# Mutating a nanobody against a fish SAM domain protein

The target is a SAM (sterile alpha motif) domain-containing protein from teleost fish, and the sequence used here may represent just one domain of it. The site consists of helices and their connecting loops, with a mixture of nonpolar, polar and charged side chains.

Target sequence: MGHSCDISRMHCGIFVSKRVSLWSVEDVFEWVKDQFPAHTSMLHTAIIQHAISGRALLRLKDYHLEVLGVESEQQQKEILQDLLLLRVQEEINELSDICSATSAGL

Starting nanobody (VHH) sequence: QLQLVESGGGLVQAGGSLRLSCTASGSTVGEGWFRQGPGKEREFVAVIEVGGGAAYYVDSVKGRFTISRDNAKNTLYLQMNSLKSEDTAVYYCAAKQDPDGVFWAYWGKGTRVTVSS

Co-folded model of the target and the binder:
């Protein structure tokens, strides 16, 4: 479902999207489950034990991942790449909120 | 500068209950409980989210322990029911430097809980 600028999908003035900065610990886990299925159990434990909300998720660095149990540099780099993409999407969403003609609705 | 002080520990028989308290000296309250049993590393027990109060628990205590917060008293609680000998540990209260932090920055000195069989 989606619509053009004003109606179908990402949608001026009526855009409803849960910003990453508002994600609960459970929301973070659901995203991690989708993005990193091979690491789900380890990351689930770390997310819960450190109460990683969306705002904390956006702050994760390699040294955080090491302490959280992701010991492989290669695995750390893979996770950090997806976190970078998430941050980029969050920046786009912030710009869409500022811009009155948000075609985003995306 | 934030100090966390736990209280409420003691000796209790298996099946019994205790309520732990954690009082902060600053403007924030603790957010999580950890424990360290004899010869073991410190392990996560429970955490409560800021503002919401969604709570998360290690599997071994689900259904038996309840974390809660009283912001008016600047106090975090852990209600422990149906205690087992494996719950014997020093229990620590923890807080983050800010709500968006990744790591636990502040720790109390702990309160001892001993569960006798």
């Amino acid at each position: 479902m989606g619509h053009s600028c004003d109606i179908s999908r990402m949608h001026c003035g009526i855009f409803v999207s849960k910003r990453v900065s508002l994600w609960s610990v459970e929301d973070v886990f659901e995203w991690v489950k989708d993005q990193f299925p091979a690491h789900t159990s380890m990351l689930h434990t770390a997310i819960i034990q450190h109460a990683i909300s969306g705002r904390a998720l956006l702050r994760l660095k390699d040294y955080h991942l090491e302490v959280l149990g992701v010991e492989s540099e290669q695995q750390q780099k893979e996770i950090l790449q997806d976190l970078l993409l998430l941050r980029v999407q969050e920046e786009i969403n912030e710009l869409s909120d500022i811009c009155s003609a948000t075609s985003a609705g995306l | 500068q934030l100090q966390l002080v736990e209280s409420g520990g003691g000796l209790v028989q298996a099946g019994g209950s205790l309520r732990l308290s954690c009082t902060a000296s600053g403007s924030t309250v603790g957010e999580g409980w950890f424990r360290q049993g004899p010869g073991k590393e410190r392990e996560f027990v429970a955490v409560i989210e800021v503002g919401g109060g969604a709570a998360y628990y290690v599997d071994s205590v689900k259904g038996r322990f309840t974390i809660s917060r009283d912001n008016a008293k600047n106090t975090l609680y852990l209600q422990m029911n149906s205690l087992k000998s494996e719950d014997t540990a020093v229990y620590y209260c923890a807080a983050k430097q800010d709500p968006d932090g990744v790591f636990w920055a502040y720790w109390g000195k702990g309160t001892r809980v001993t569960v006798s069989s």

All structures and effects on binding are computed rather than measured, so they may be mistaken. Residues are numbered sequentially along each chain, not by an antibody scheme. Each mutant is built on and compared with the template, the best design so far.

## 1. D98I + D100G

The mutant D98I + D100G is a poorer predicted binder than the starting template. In the template, nanobody Asp98 forms a salt bridge with target Arg59, while Asp100 pairs with both target Arg55 and Arg59. Without these carboxylates, the mutant cannot be placed reliably on the target. Lost charge complementarity is a likely cause, although the two mutations cannot be judged separately.

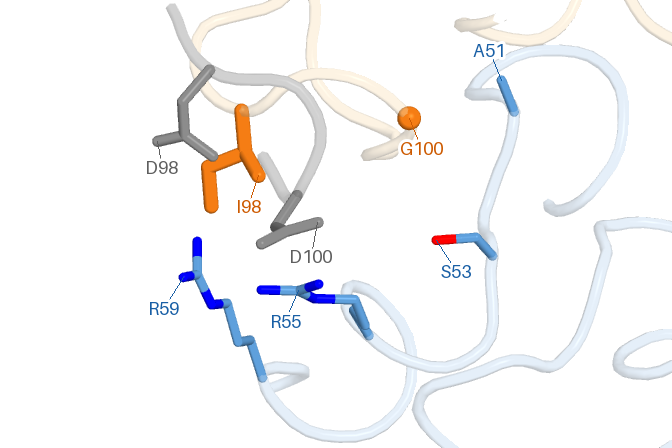
D98I + D100G is overlaid on the template's pose near target Arg55 and Arg59, with old side chains in gray, new ones in orange and target residues in blue. The close-ups each come from a single predicted structure, whose polar contacts are dashed; a bond that most other predictions lack is treated as absent in the text.

## 2. W104Q

W104Q ranks lower than the template. Nanobody Trp104 lies against target His50 and hydrogen-bonds to the backbone of target Gln49. Glutamine can also donate a hydrogen bond, but it lacks the broad, rigid indole ring, which may explain why the mutant's position is uncertain.

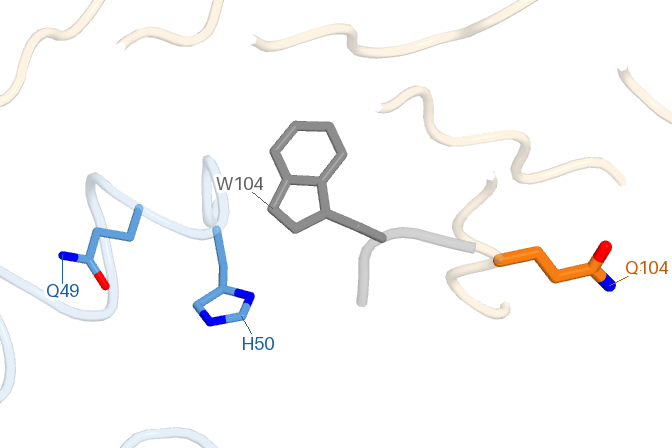
W104Q is overlaid on the template's pose beside target Gln49 and His50.

## 3. G101A

G101A is predicted to boost binding greatly, and this mutant becomes the template. Nanobody Gly101 only grazes target Ala56 and Arg59, and the new alanine merely brushes target Ala56. The larger changes lie elsewhere: nanobody Pro99 now rests against target Arg55, and Phe103 against target His50. Meanwhile, nanobody Val47 loses its packing with target Ala51, and Asp98 loses its salt bridge.

Direct contact by the added methyl group hardly explains the gain. Alanine allows fewer backbone conformations than glycine, so it may steady the loop in a shape that suits the site.

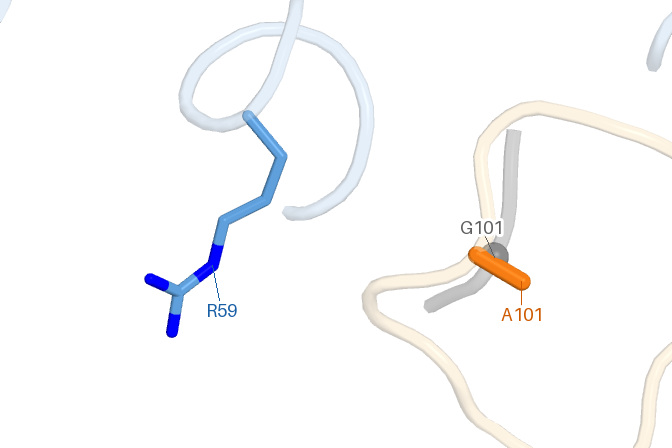
G101A is shown with target Arg59.

## 4. K96G + F103Y

K96G + F103Y comes out far behind in the prediction. In the template, nanobody Lys96 hydrogen-bonds to the backbone of target His50 and Ala51, and Phe103 nestles among target His50, His64, Val67 and Leu68. Glycine removes the lysine's donor group, while tyrosine brings a hydroxyl to a partly nonpolar patch. No dependable arrangement of the complex emerges, and either mutation could be responsible.

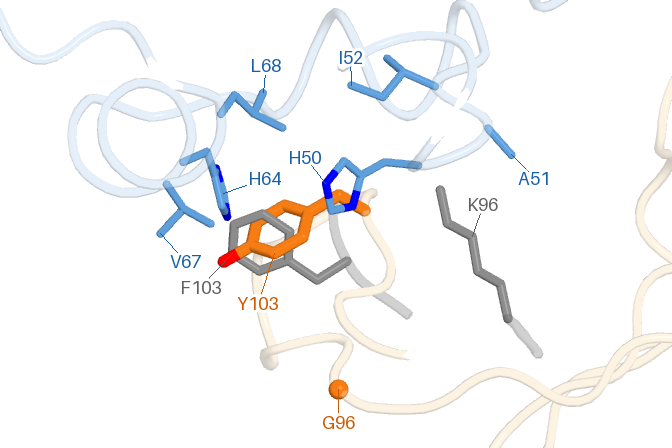
K96G + F103Y is shown with target His50, Ala51, His64, Val67 and Leu68.

## 5. Y56M + K96R

By the score, Y56M + K96R is far inferior to the template. Nanobody Tyr56 normally covers target Val25 and Ile48, and methionine replaces its flat ring with a flexible chain. Arginine preserves the charge of nanobody Lys96 but changes the group offered to the target backbone. Both substitutions look moderate, yet together they leave the binding mode unresolved.

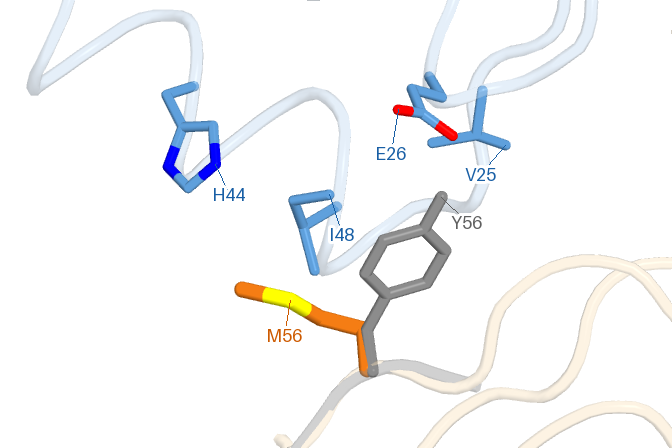
Y56M is overlaid on the template's pose near target Val25, Glu26, His44 and Ile48.

## 6. T28A + F103E

T28A + F103E is predicted to diminish binding. Nanobody position 28 has no lasting contact with the target before or after mutation. Glu103, however, keeps only target His64 from the patch that phenylalanine covers. Nanobody Asp98 regains its salt bridge and Val102 reaches target Ile52, but Pro99 slips off target Arg55 and Trp104 off target Ala51. Placing a charge beside nonpolar residues is the likelier problem, though this pair does not isolate it.

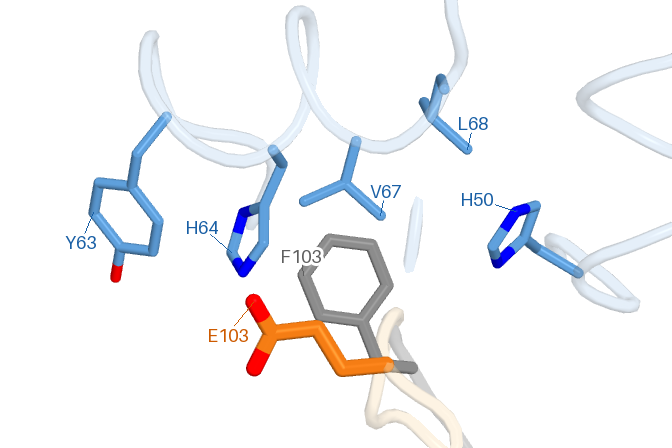
F103E is shown with target His50, His64, Val67 and Leu68.

## 7. V47L + F103Y

The combination V47L + F103Y is a much poorer predicted binder. Nanobody Val47 sits at the edge of contact with target Ile48 and Ala51, where a longer leucine might crowd the interface. The tyrosine again alters the ring facing target Val67 and Leu68. Because the mutant has no trustworthy placement, neither explanation can be checked against new contacts.

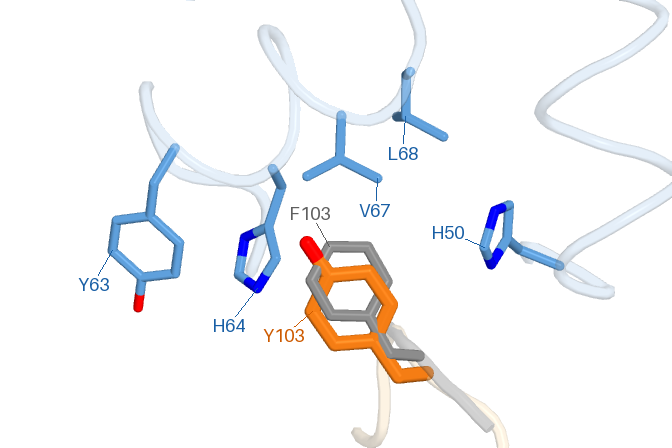
The F103Y mutation of this pair is shown with target His50, His64, Val67 and Leu68.

## 8. F103A

F103A ranks far lower than the template. Trimming nanobody Phe103 to a methyl group removes its packing against target His50, His64, Val67 and Leu68, and a new contact between nanobody Val102 and target Ile52 does not compensate. As this is a single mutation, it points to the phenyl ring as a major support of the modelled interface.

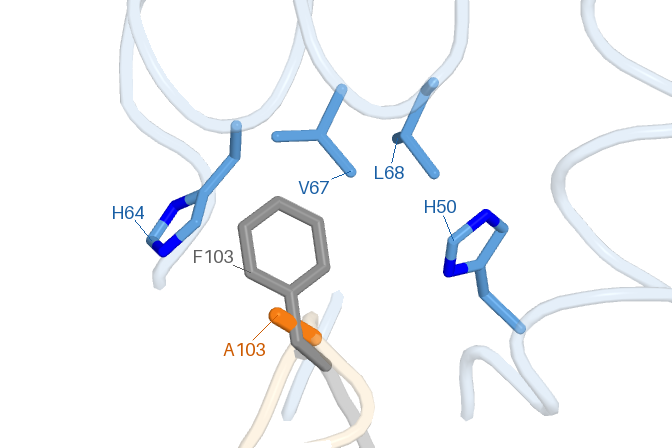
F103A is shown with target His50, His64, Val67 and Leu68.

## 9. F103Y

On its own, F103Y is inferior by the score. Nanobody Tyr103 still meets target His64 and Val67 but no longer His50 or Leu68, and neighbouring Val102 trades target Ala56 for Ile52. The hydroxyl probably keeps the ring from seating as phenylalanine does. The penalty is smaller than in mutants 4 and 7, suggesting that K96G and V47L each add harm in those pairs.

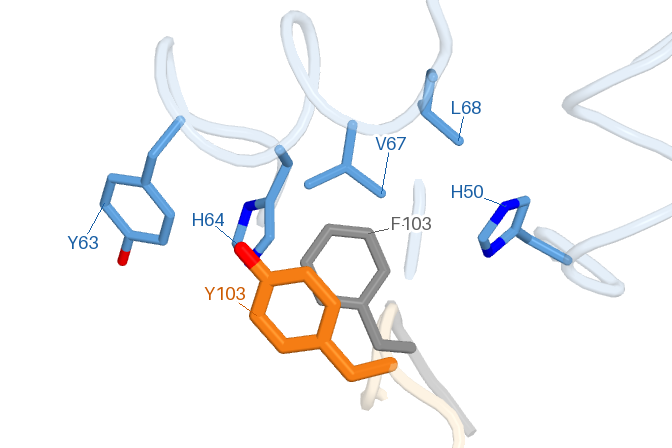
F103Y is shown with target His50, Tyr63, His64, Val67 and Leu68.

## 10. Y56L + V102Y

Y56L + V102Y is predicted to diminish binding sharply. The compact nanobody Val102 fits against target Ala56, Leu60 and His64, where tyrosine may be too large. At the same time, leucine removes the aromatic ring that lies over target Val25 and Ile48. The resulting complex is too uncertain to show which change matters more.

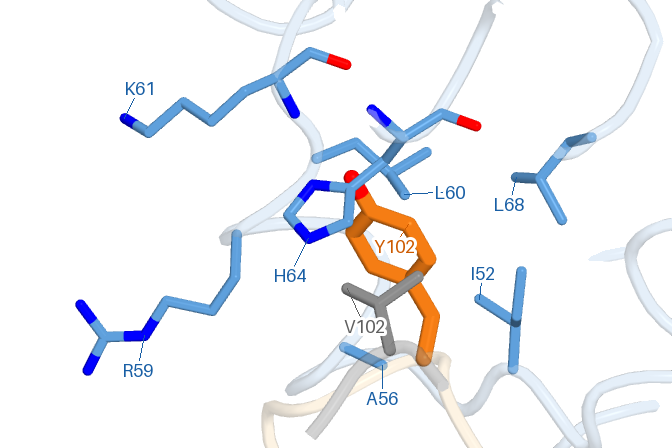
V102Y is overlaid on the template's pose among target Ile52, Ala56, Leu60 and His64.

## 11. D100L

D100L comes out behind in the prediction. Nanobody Leu100 lies along target Arg55 and Arg59 but cannot form the aspartate's salt bridges. Nearby, nanobody Val102 loses its packing with target Ala56, as does Phe103 with target His50. Nonpolar contact appears to be an inadequate substitute for charge pairing here.

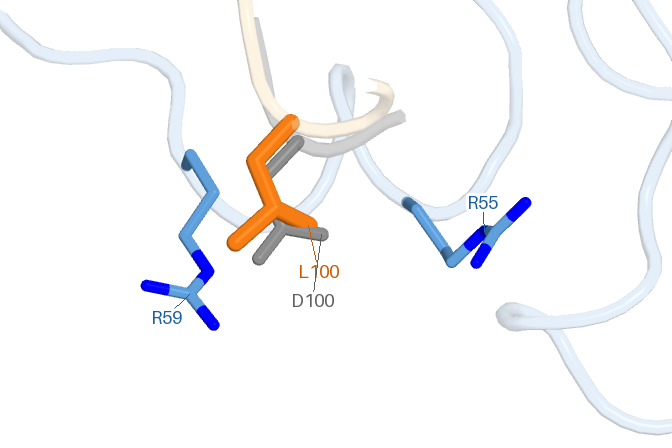
D100L is shown with target Arg55 and Arg59.

## 12. D100T

With D100T, the nanobody is again a poorer predicted binder. Its Thr100 touches target Arg55 and Arg59 and hydrogen-bonds to the latter, but the salt bridges disappear, along with the packing of nanobody Pro99 against target Arg55. Since both a nonpolar and a neutral polar replacement fall short, the negative charge is probably what matters.

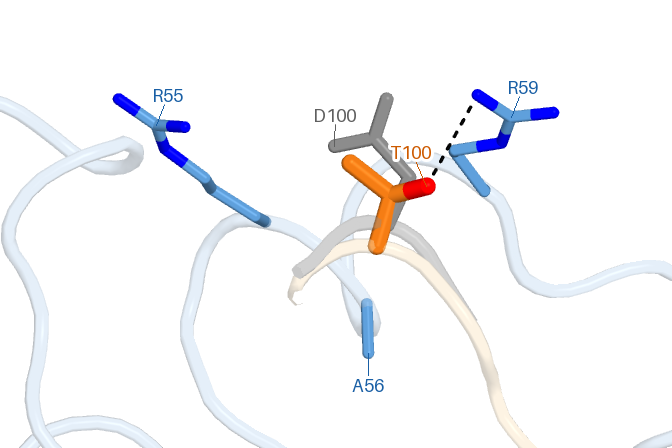
D100T is shown with target Arg55, Ala56 and Arg59.

## 13. F103Q

F103Q ranks lower than the template. Of the phenylalanine's partners, nanobody Gln103 retains only target Val67, while Val102 again picks up target Ile52. Glutamate, alanine, tyrosine and glutamine all engage less of this patch, consistent with a preference for a wholly nonpolar ring.

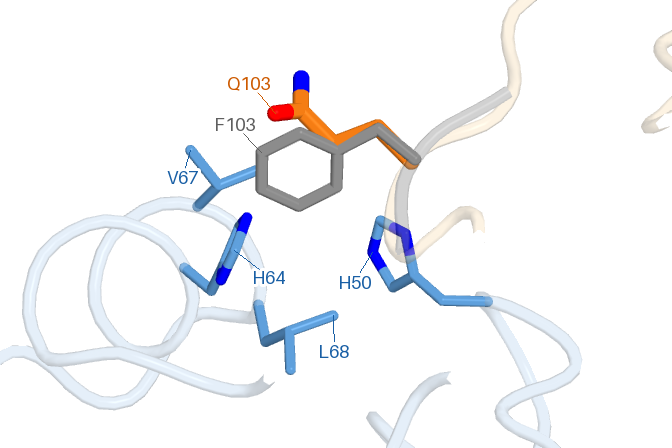
F103Q is shown with target His50, His64, Val67 and Leu68.

## 14. K96R

K96R alone is far inferior by the score. The hydrogen bonds from nanobody Lys96 to the backbone of target His50 and Ala51 give way to an ill-defined complex. Charge is conserved, so geometry is the likely cause: a broad guanidinium group may not fit where a compact ammonium group does. This mutation could by itself account for the result of mutant 5.

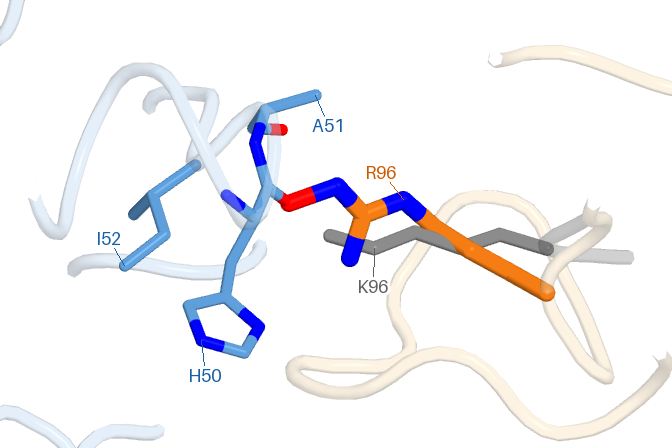
K96R is shown with target His50, Ala51 and Ile52.

## 15. Y56A

Y56A is predicted to diminish binding. The alanine does not reach target Val25 and Ile48 as the tyrosine does, and the nanobody shifts. Its Phe44 moves from target Gln49 to Val25, its Phe34 meets target Ala51, and its Glu41 hydrogen-bonds to target Gln49. Nanobody Glu49, meanwhile, loses its hold on target Val25. The tyrosine thus seems to help set the nanobody's orientation.

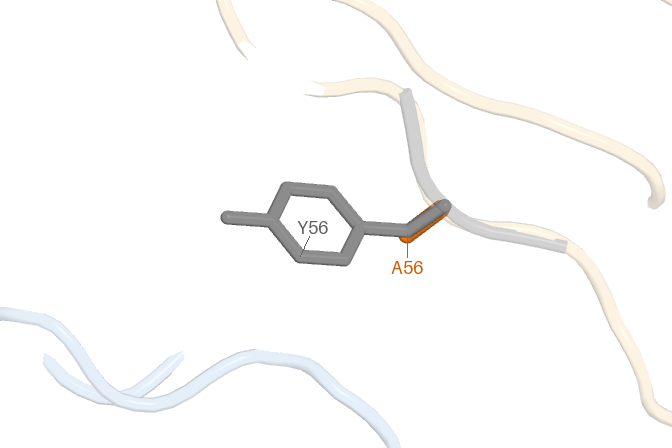
Y56A is shown with the template overlaid on the mutant's pose.

## 16. V102F

V102F comes out far behind in the prediction. Nanobody Val102 tucks against target Ala56, Leu60 and His64, whereas the phenylalanine mutant finds no convincing fit. Together with the tyrosine in mutant 10, this suggests that the space is too tight for an aromatic ring.

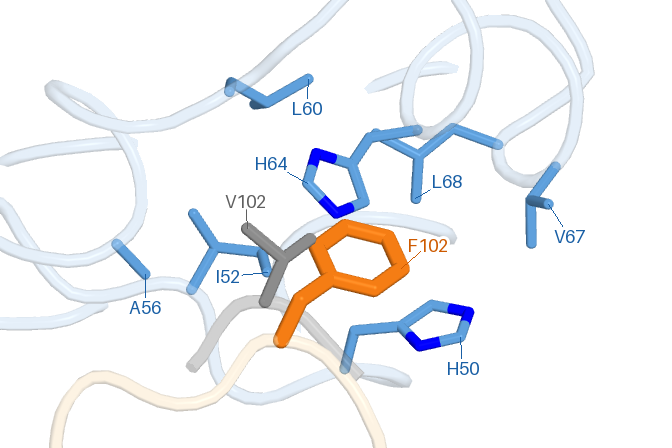
V102F is shown among target Ile52, Ala56, Leu60 and His64.

## 17. G52N

The G52N mutant is a better predicted binder and becomes the template, retaining G101A. Nanobody Gly52 makes no persistent contact with the target, and Asn52 only skims target Ser24. So light a contact does not clearly explain the gain.

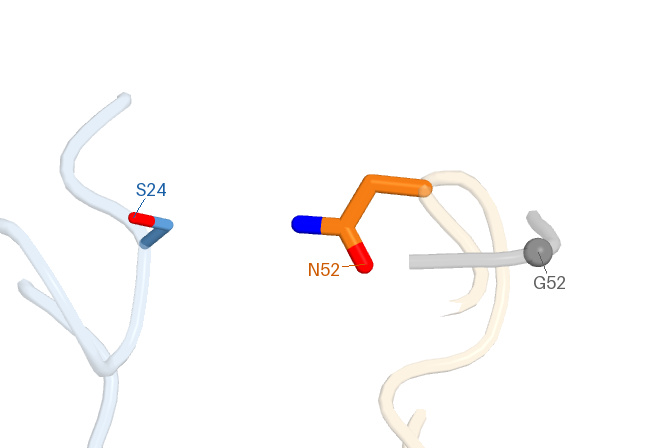
G52N is shown near target Ser24, with the preceding design overlaid on the mutant's pose.

## 18. G30A + E49Y

G30A + E49Y ranks higher than the template, and both mutations are kept. Nanobody Glu49 lies against target Ser24 and Val25 and hydrogen-bonds to the latter's backbone. Tyr49 instead spans target Val25, Glu26 and Ala51 and hydrogen-bonds to the backbone of target Ile48. Nanobody Ala30 just reaches target Ala51, where glycine makes no lasting contact.

Nanobody Asn52 and Tyr56 now both hydrogen-bond to target Glu26, and Pro99 forms a backbone-to-backbone hydrogen bond with target Ala56. In exchange, nanobody Phe44 leaves target Ile48, and Tyr56 leaves target Val25. Replacing a negative charge near target Glu26 with an aromatic ring plausibly helps, but the contributions of the two mutations are not separated.

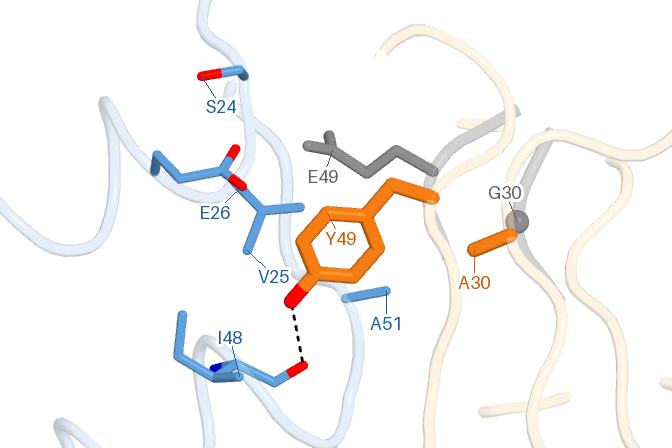
G30A + E49Y is shown with target Ser24, Val25, Glu26, Ile48 and Ala51.

## The resulting design

The best design overall carries G30A + E49Y + G52N + G101A and is a far better predicted binder than the starting nanobody, with a confidently modelled interface.

Final sequence: QLQLVESGGGLVQAGGSLRLSCTASGSTVAEGWFRQGPGKEREFVAVIYVGNGAAYYVDSVKGRFTISRDNAKNTLYLQMNSLKSEDTAVYYCAAKQDPDAVFWAYWGKGTRVTVSS

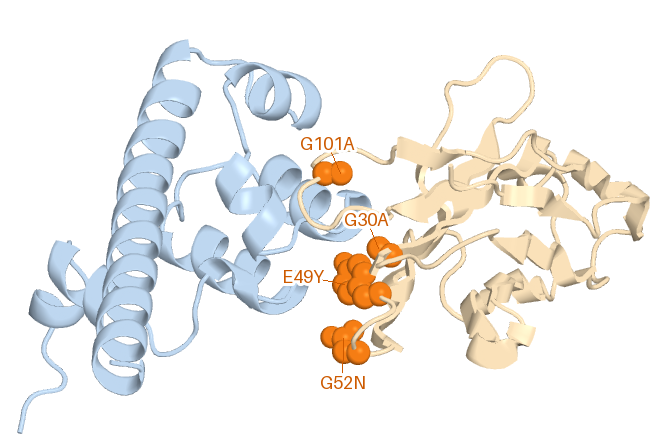
The final complex is shown with the target in pale blue, the nanobody in pale orange and the side chains that differ from the start as orange spheres.

## What this target wants from a binder

The predictions favor a closely fitted loop from nanobody positions 96 to 104. Lys96 supplies hydrogen bonds to the target backbone at His50 and Ala51, and Asp100 supplies a negative charge for target Arg55 and Arg59. Alanine is preferred to glycine at 101, perhaps for rigidity. A compact nonpolar Val102 fits beside target Leu60, the phenyl ring of Phe103 covers target His64, Val67 and Leu68, and Trp104 combines packing with a hydrogen bond to the backbone of target Gln49.

Around target Val25, Glu26 and Ile48, the predictions favor aromatic surface and neutral hydrogen-bonding groups, provided by nanobody Tyr56, Asn52 and Tyr49, the last tested only alongside Ala30. They disfavor neutralizing nanobody position 100, putting an aromatic ring at 102, shrinking or adding polarity to 103, and removing the rings at 56 or 104. Even the conservative exchanges K96R and F103Y are predicted to diminish binding, so the shape of a side chain appears to matter here as well as its chemical class.